User: The target is an SbsA Ig-like domain-containing protein from a Chloroflexota bacterium.

Target sequence: MLLGHGPTVLSFDVVPTAPGYQVRVKFDADLRPETVTTDTIKVRDSDGKLVISQIAFDPDNHTATLTLTLRPGSTYQLVVTTGVTDVNGVTMADEYHASLVISG

Starting minibinder: SRLPRFDPALARELGLKNARPIPLAEARRIYEELERRNGLLFSIERASYAYLSENGNLRFFDENGRQLGLIQV

All structures and binding changes here come from computational prediction, not measurement.

What happens with binder Leu14 to Ala, Arg59 to Tyr and Gln67 to Leu?

Expert: Predicted binding is reduced. Tyr59 hydrogen-bonds to target Asp13 in place of arginine's salt bridge, and Leu67 loses glutamine's hydrogen bonds to target Phe12 and Tyr96. Ala14 keeps its backbone bond to target Ser11. The starting design remains the current lead.

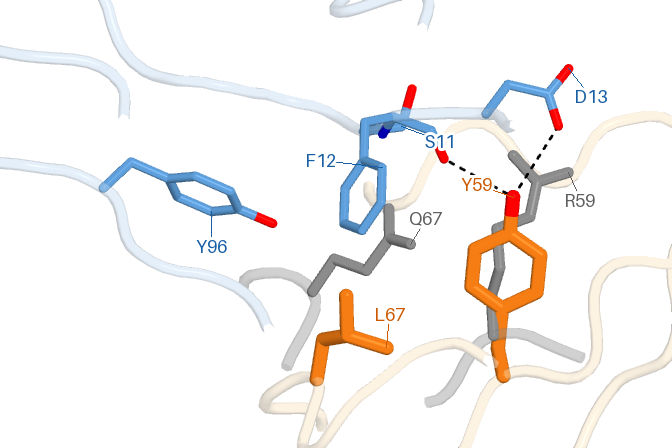
Gln67 to Leu and Arg59 to Tyr near target Phe12, Asp13 and Tyr96, with old side chains gray, new ones orange and target residues blue. Each close-up shows one of several predicted models, with close polar atoms joined by dashes; a bond that most other predictions lack is treated as absent in the text.

User: And Arg66 to Asp with Gln67 to Val?

Expert: The modelled interface improves, making this the current lead. Both loop positions give up contact: Asp66 leaves target Tyr96, and Val67 only grazes target Phe12 and Tyr96. Binder helix residues Leu34 and Asn38 newly reach target Ser103 and Gly73, but the contacts don't clearly explain the gain.

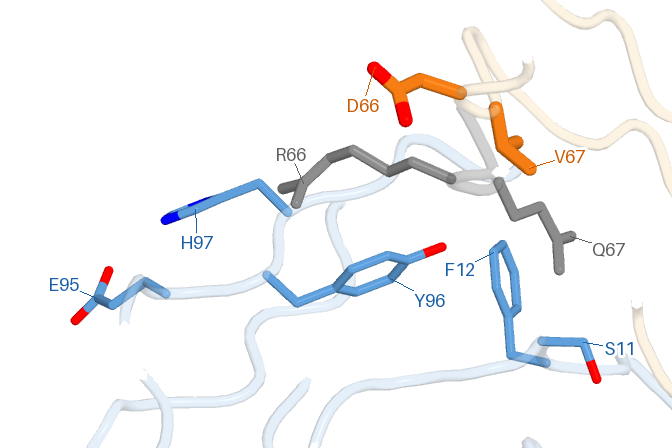
Gln67 to Val and Arg66 to Asp near target Phe12 and Tyr96.

User: Leu14 to Tyr, Leu40 to Gln and Leu68 to Thr?

Expert: Predicted affinity is lower. Tyr14, in the first helix, adds contact with target Leu10, Gln40 gains a backbone hydrogen bond to target Thr75, and Thr68 stays marginal. These additions don't account for the decline.

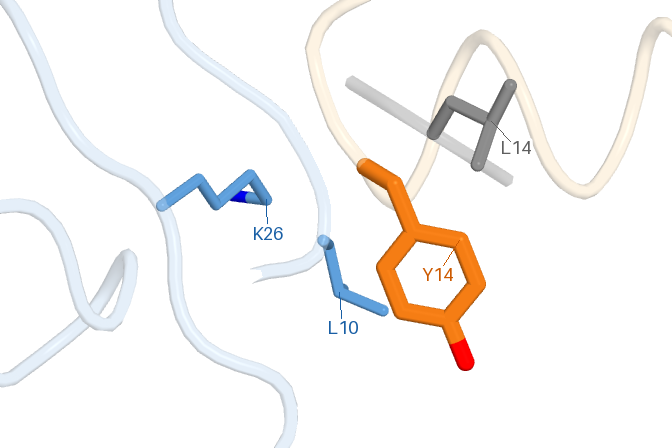
Leu14 to Tyr beside target Leu10 and Lys26.

User: What about Leu14 to Phe and Phe42 to Met?

Expert: The modelled interface deteriorates. Phe14 spreads across target Ser11 to Asp13 and Arg24 to Lys26, and the binder shifts. Binder Met42 and Leu41 lose touch with target Val101, so the new ring may gain its contacts at the expense of that hydrophobic patch.

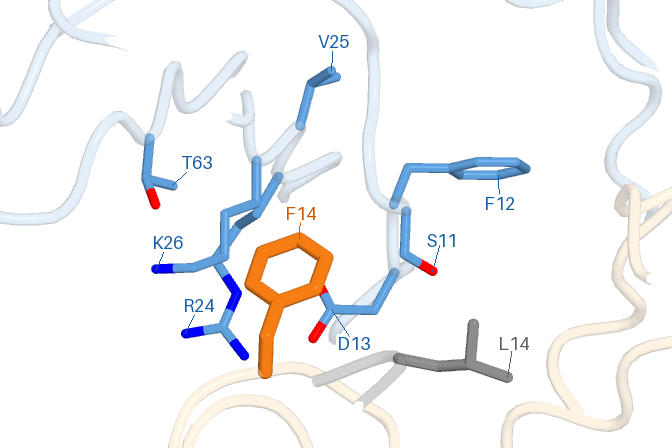
Leu14 to Phe among target Ser11, Phe12, Asp13, Arg24 and Lys26.

User: Gly15 to Pro, Leu16 to Asp and Ile71 to Phe?

Expert: Predicted binding is sharply reduced. Loop residues 15 and 16 move from target Ser11 toward Asp13 and Arg24, Phe71 settles against target Val101, and binder Arg59 loses its salt bridge. A rigid proline and a new charge could distort the loop, though neither is tested alone.

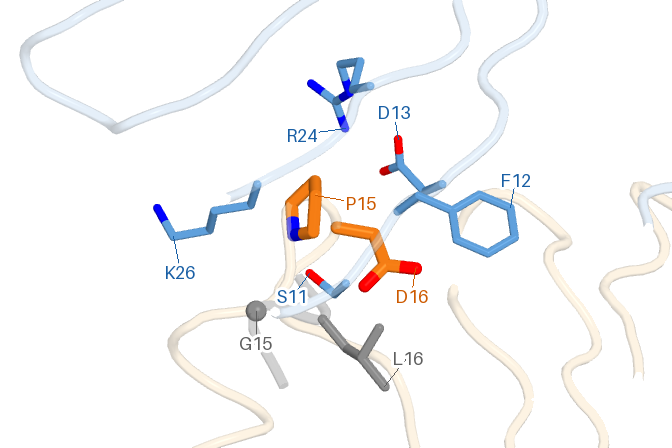
Gly15 to Pro and Leu16 to Asp near target Ser11, Asp13 and Arg24.

User: How do Leu34 to Ala, Arg59 to Gln and Val67 to Gln fare?

Expert: Predicted affinity is higher, and this mutant becomes the current lead. Ala34 lets go of target Ser103, while the restored Gln67 hydrogen-bonds to target Phe12 and Tyr96 again. Gln59 keeps the bond to target Phe12's backbone without a salt bridge, and binder Ser53 and Asn57 now bond to target Asp13. Neutral donors may serve that carboxylate well enough.

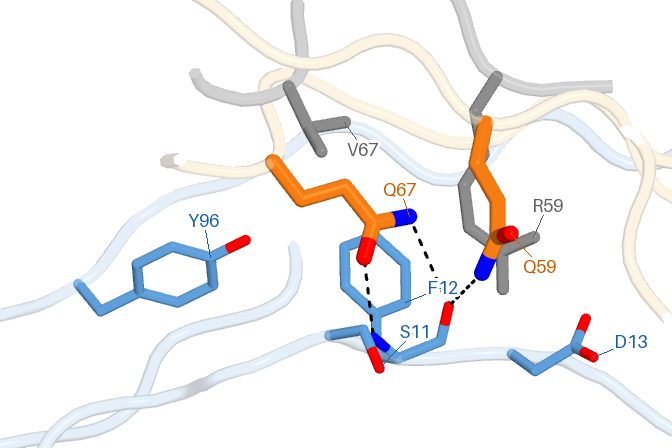
Val67 to Gln and Arg59 to Gln near target Phe12, Asp13 and Tyr96.

User: Leu41 to Phe, Gln67 to Phe and Leu70 to Gly?

Expert: The modelled interface deteriorates badly, with no reliable placement of the binder. In the current lead, Leu41 touches target Val101, Gln67 bonds to target Phe12, and Leu70 covers that phenylalanine while pairing its backbone with target Ser99 and Val101. Glycine plausibly removes the packing and loosens the strand.

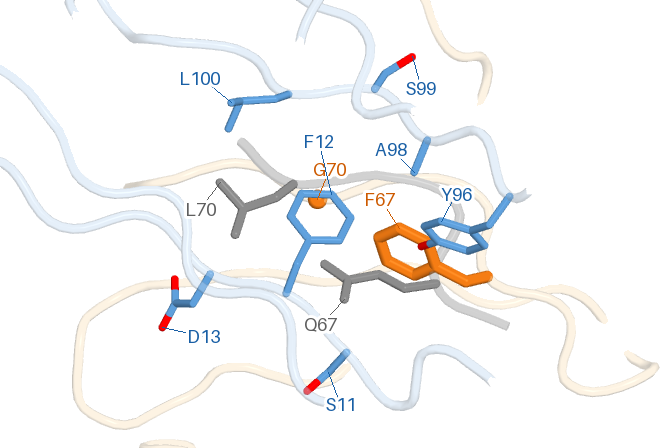
Gln67 to Phe and Leu70 to Gly, overlaid on the earlier pose near target Phe12, Tyr96 and Ser99.

User: Asn38 to Tyr, Ser53 to Gln and Gln72 to Asp?

Expert: Predicted affinity is far lower, and the binder's position is uncertain. Asn38 normally meets target Gly73, Ser53 bonds to target Asp13, and Gln72 lies against target Val14 and Ile102. A short, charged aspartate probably suits those hydrophobic neighbours poorly.

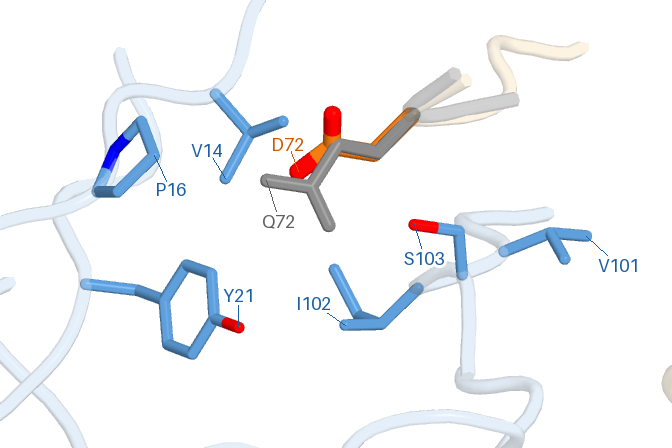
Gln72 to Asp, overlaid on the earlier pose near target Val14, Ile102 and Ser103.

User: Ser53 to Asp, Leu68 to Ile and Val73 to Gln?

Expert: Predicted binding falls steeply, again without a dependable pose. Leu68 contributes a backbone pairing with target Ser99, and Val73 very little. Asp53 replaces a hydrogen-bond donor to target Asp13 with a like charge, making repulsion a reasonable suspect.

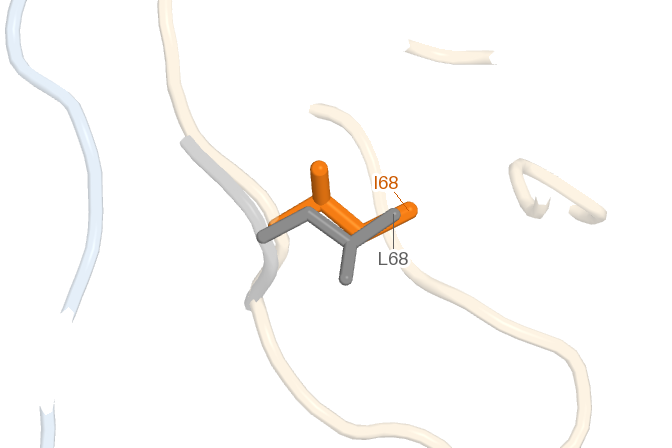
Leu68 to Ile, overlaid on the earlier pose, with no target residue close enough to draw.

User: Leu14 to Met, Gln67 to Met and Gly69 to Glu?

Expert: Predicted binding is reduced. Met14's backbone bond moves from target Ser11 to Lys26, and Met67 lacks the amide that bonds to target Phe12. Glu69 reaches target Ser99, but binder Leu41 and Phe61 lose their packing, suggesting a less snug fit.

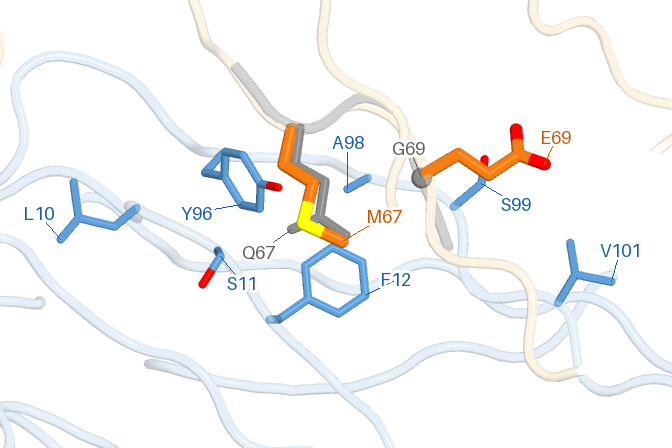
Gln67 to Met and Gly69 to Glu near target Ser11, Phe12 and Ser99.

User: Asn38 to His, Glu54 to His and Gln59 to Arg?

Expert: The modelled interface is much worse. His38 adds contacts around target Gly73, Val101 and Ser103, His54 makes no lasting contact, and Arg59 regains its salt bridge. However, binder Ser53 and Asn55 stop bonding to target Asp13, and the bridge may be a poor exchange for that network.

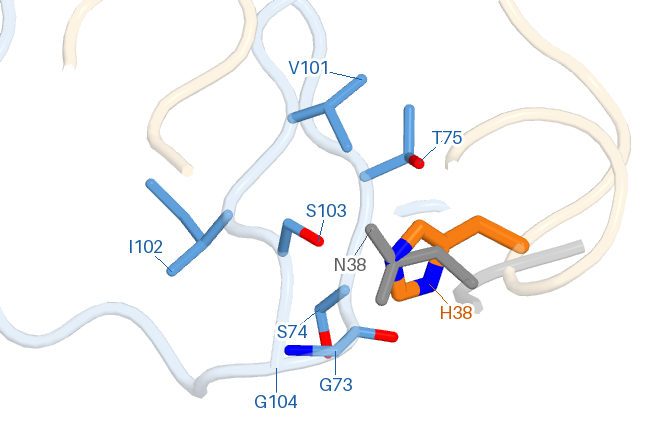
Asn38 to His near target Gly73, Val101 and Ser103.

User: Glu13 to Arg, Ala34 to Val and Leu40 to Asp?

Expert: Predicted binding is improved, so this is now the current lead. Val34 restores the helix's contact with target Ser103, and nearby binder Asn38 engages target Ile102 and Ser103, although some hydrogen bonds elsewhere lapse. Arg13 and Asp40 remain peripheral. Better seating of the helix may help, but no substitution is isolated.

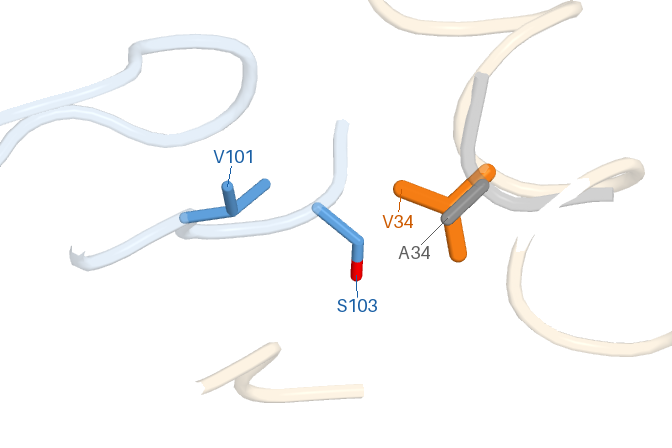
Ala34 to Val beside target Val101 and Ser103.

User: Asp66 to Arg, Leu70 to Arg and Gln72 to Asn?

Expert: Predicted affinity drops greatly. The binder docks differently: Arg70 and Asn72 abandon the target strand from Ser99 to Ser103 and pair with target Phe12 and Leu10, while Arg66 meets target Ser103. The original strand pairing seems to depend on the side chains it carries.

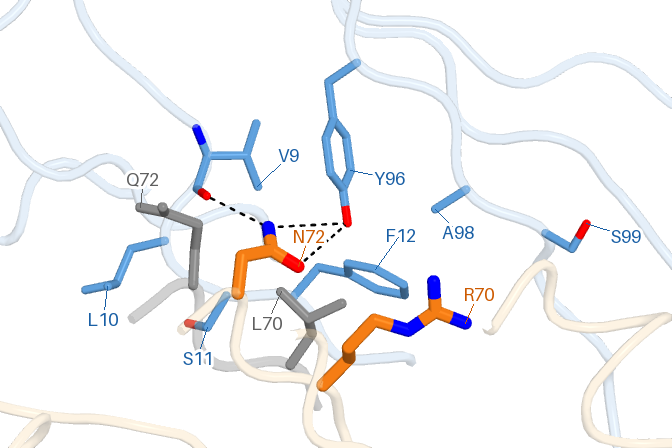
Gln72 to Asn and Leu70 to Arg near target Leu10, Phe12 and Tyr96.

User: Leu41 to Met, Gln67 to Arg and Leu68 to Ala?

Expert: The modelled interface deteriorates. Met41 keeps contact with target Val101 and Ala68 stays marginal, but Arg67 trades target Ser11 and Phe12 for a bond to Tyr96. Binder Ser53 and Asn55 also release target Asp13, which may contribute.

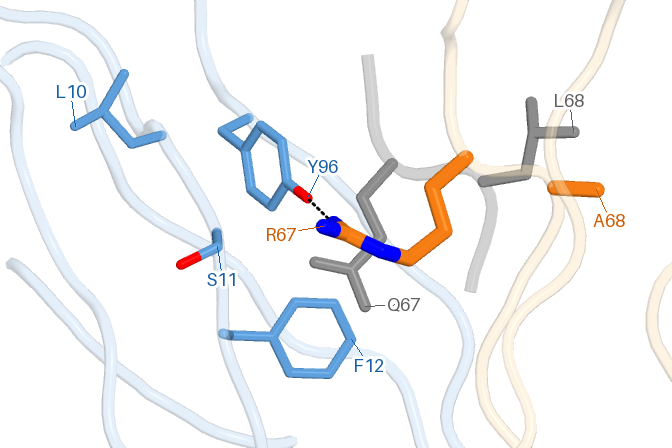
Gln67 to Arg and Leu68 to Ala near target Ser11, Phe12 and Tyr96.

User: Phe42 to Gln, Asn57 to Trp and Gln72 to Leu?

Expert: Predicted binding is greatly reduced, and no trustworthy pose emerges. The mutant removes Phe42's ring from target Val101, Asn57's amide from target Asp13 and Val14, and Gln72's amide from the strand's end. Any of these could matter.

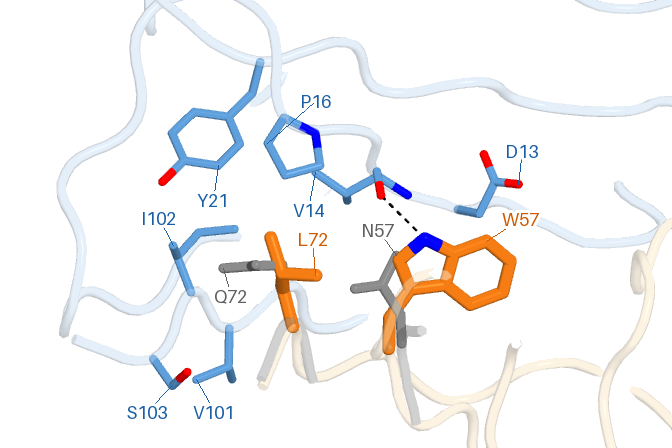
Gln72 to Leu and Asn57 to Trp near target Asp13, Val14 and Ile102.

User: Ser53 to Asn, Gln67 to Phe and Leu70 to Tyr?

Expert: Predicted affinity is much lower. Asn53 still bonds to target Asp13, but Phe67 cannot make glutamine's bond to target Phe12. Tyr70 covers the same residues as leucine yet loses the backbone pairing with target Ser99 and Val101, perhaps because its bulk pries the strands apart.

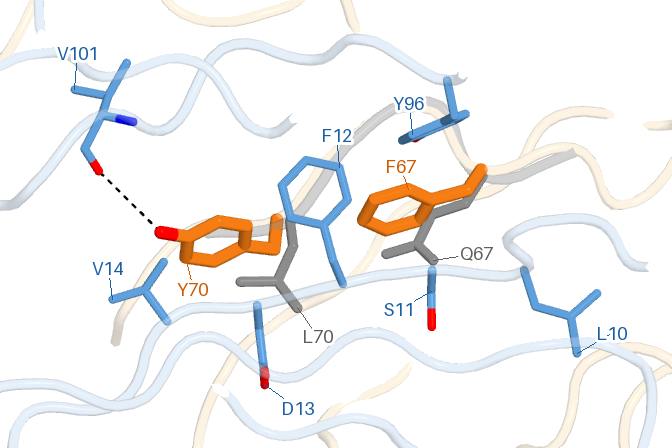
Leu70 to Tyr and Gln67 to Phe near target Phe12, Val14 and Val101.

User: Arg13 to Asn, Asn57 to His and Gln72 to Asn?

Expert: The modelled interface deteriorates severely. The binder relocates, with Asn13 out of contact, His57 leaving target Asp13 for Ala98, and Asn72 pairing with target Leu10. Both Asn72 mutants move this way, hinting that glutamine's extra length helps hold the strand in place.

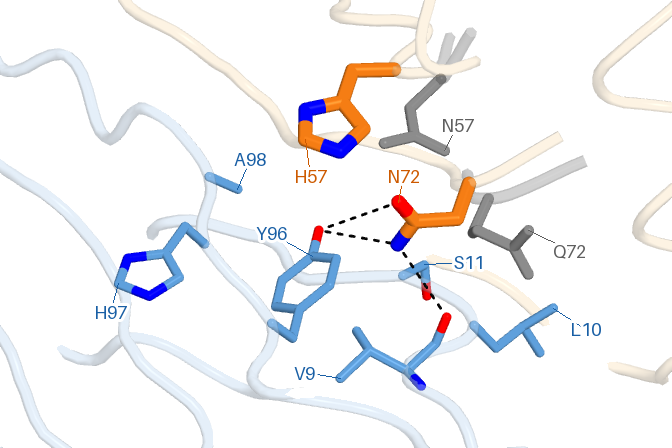
Gln72 to Asn and Asn57 to His near target Leu10, Tyr96 and Ala98.

User: Arg13 to Ile, Phe42 to Gly and Gln67 to Leu?

Expert: Predicted binding is far weaker. Ile13 makes no lasting contact, Gly42 gives up the ring that covers target Ser99 and Val101, and Leu67 loses the bond to target Phe12. Uncovering that valine is a plausible cost.

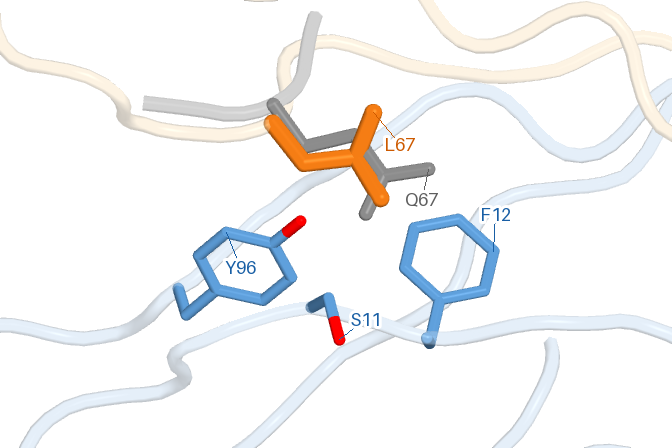
Gln67 to Leu near target Ser11, Phe12 and Tyr96.

User: Which design comes out best, and what does this target want?

Expert: The current lead, whose confidently modelled interface is far better than the starting one. Its net substitutions are Glu13 to Arg, Leu34 to Val, Leu40 to Asp, Arg59 to Gln and Arg66 to Asp.

Final sequence: SRLPRFDPALARRLGLKNARPIPLAEARRIYEEVERRNGDLFSIERASYAYLSENGNLQFFDENGDQLGLIQV

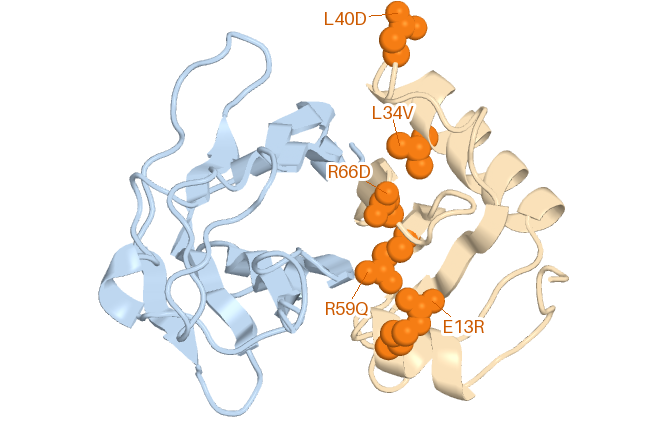
The final complex, with the target pale blue, the binder pale orange and changed side chains as orange spheres.

The predictions favor a binder strand paired with target Ser99 to Ser103, carrying Leu70 against target Phe12 and Val14, and Gln72 against target Val14 and Ile102. Hydrophobic binder residues Leu41, Phe42 and Ile71 cover target Val101, while Val34 and Asn38 meet the strand's end at target Ser103.

On the polar side, they favor small neutral donors around target Asp13, supplied by binder Ser53, Asn55 and Asn57. Binder Gln59 and Gln67 bond to target Phe12's backbone, although valine at 67 also appears in an improved mutant.

Substitutions always come in groups, so individual blame is tentative. Still, the predictions argue against replacing binder Leu70, Gln72 or Phe42, placing an acid opposite target Asp13, or adding aromatic bulk at binder position 14 merely to touch more of the target.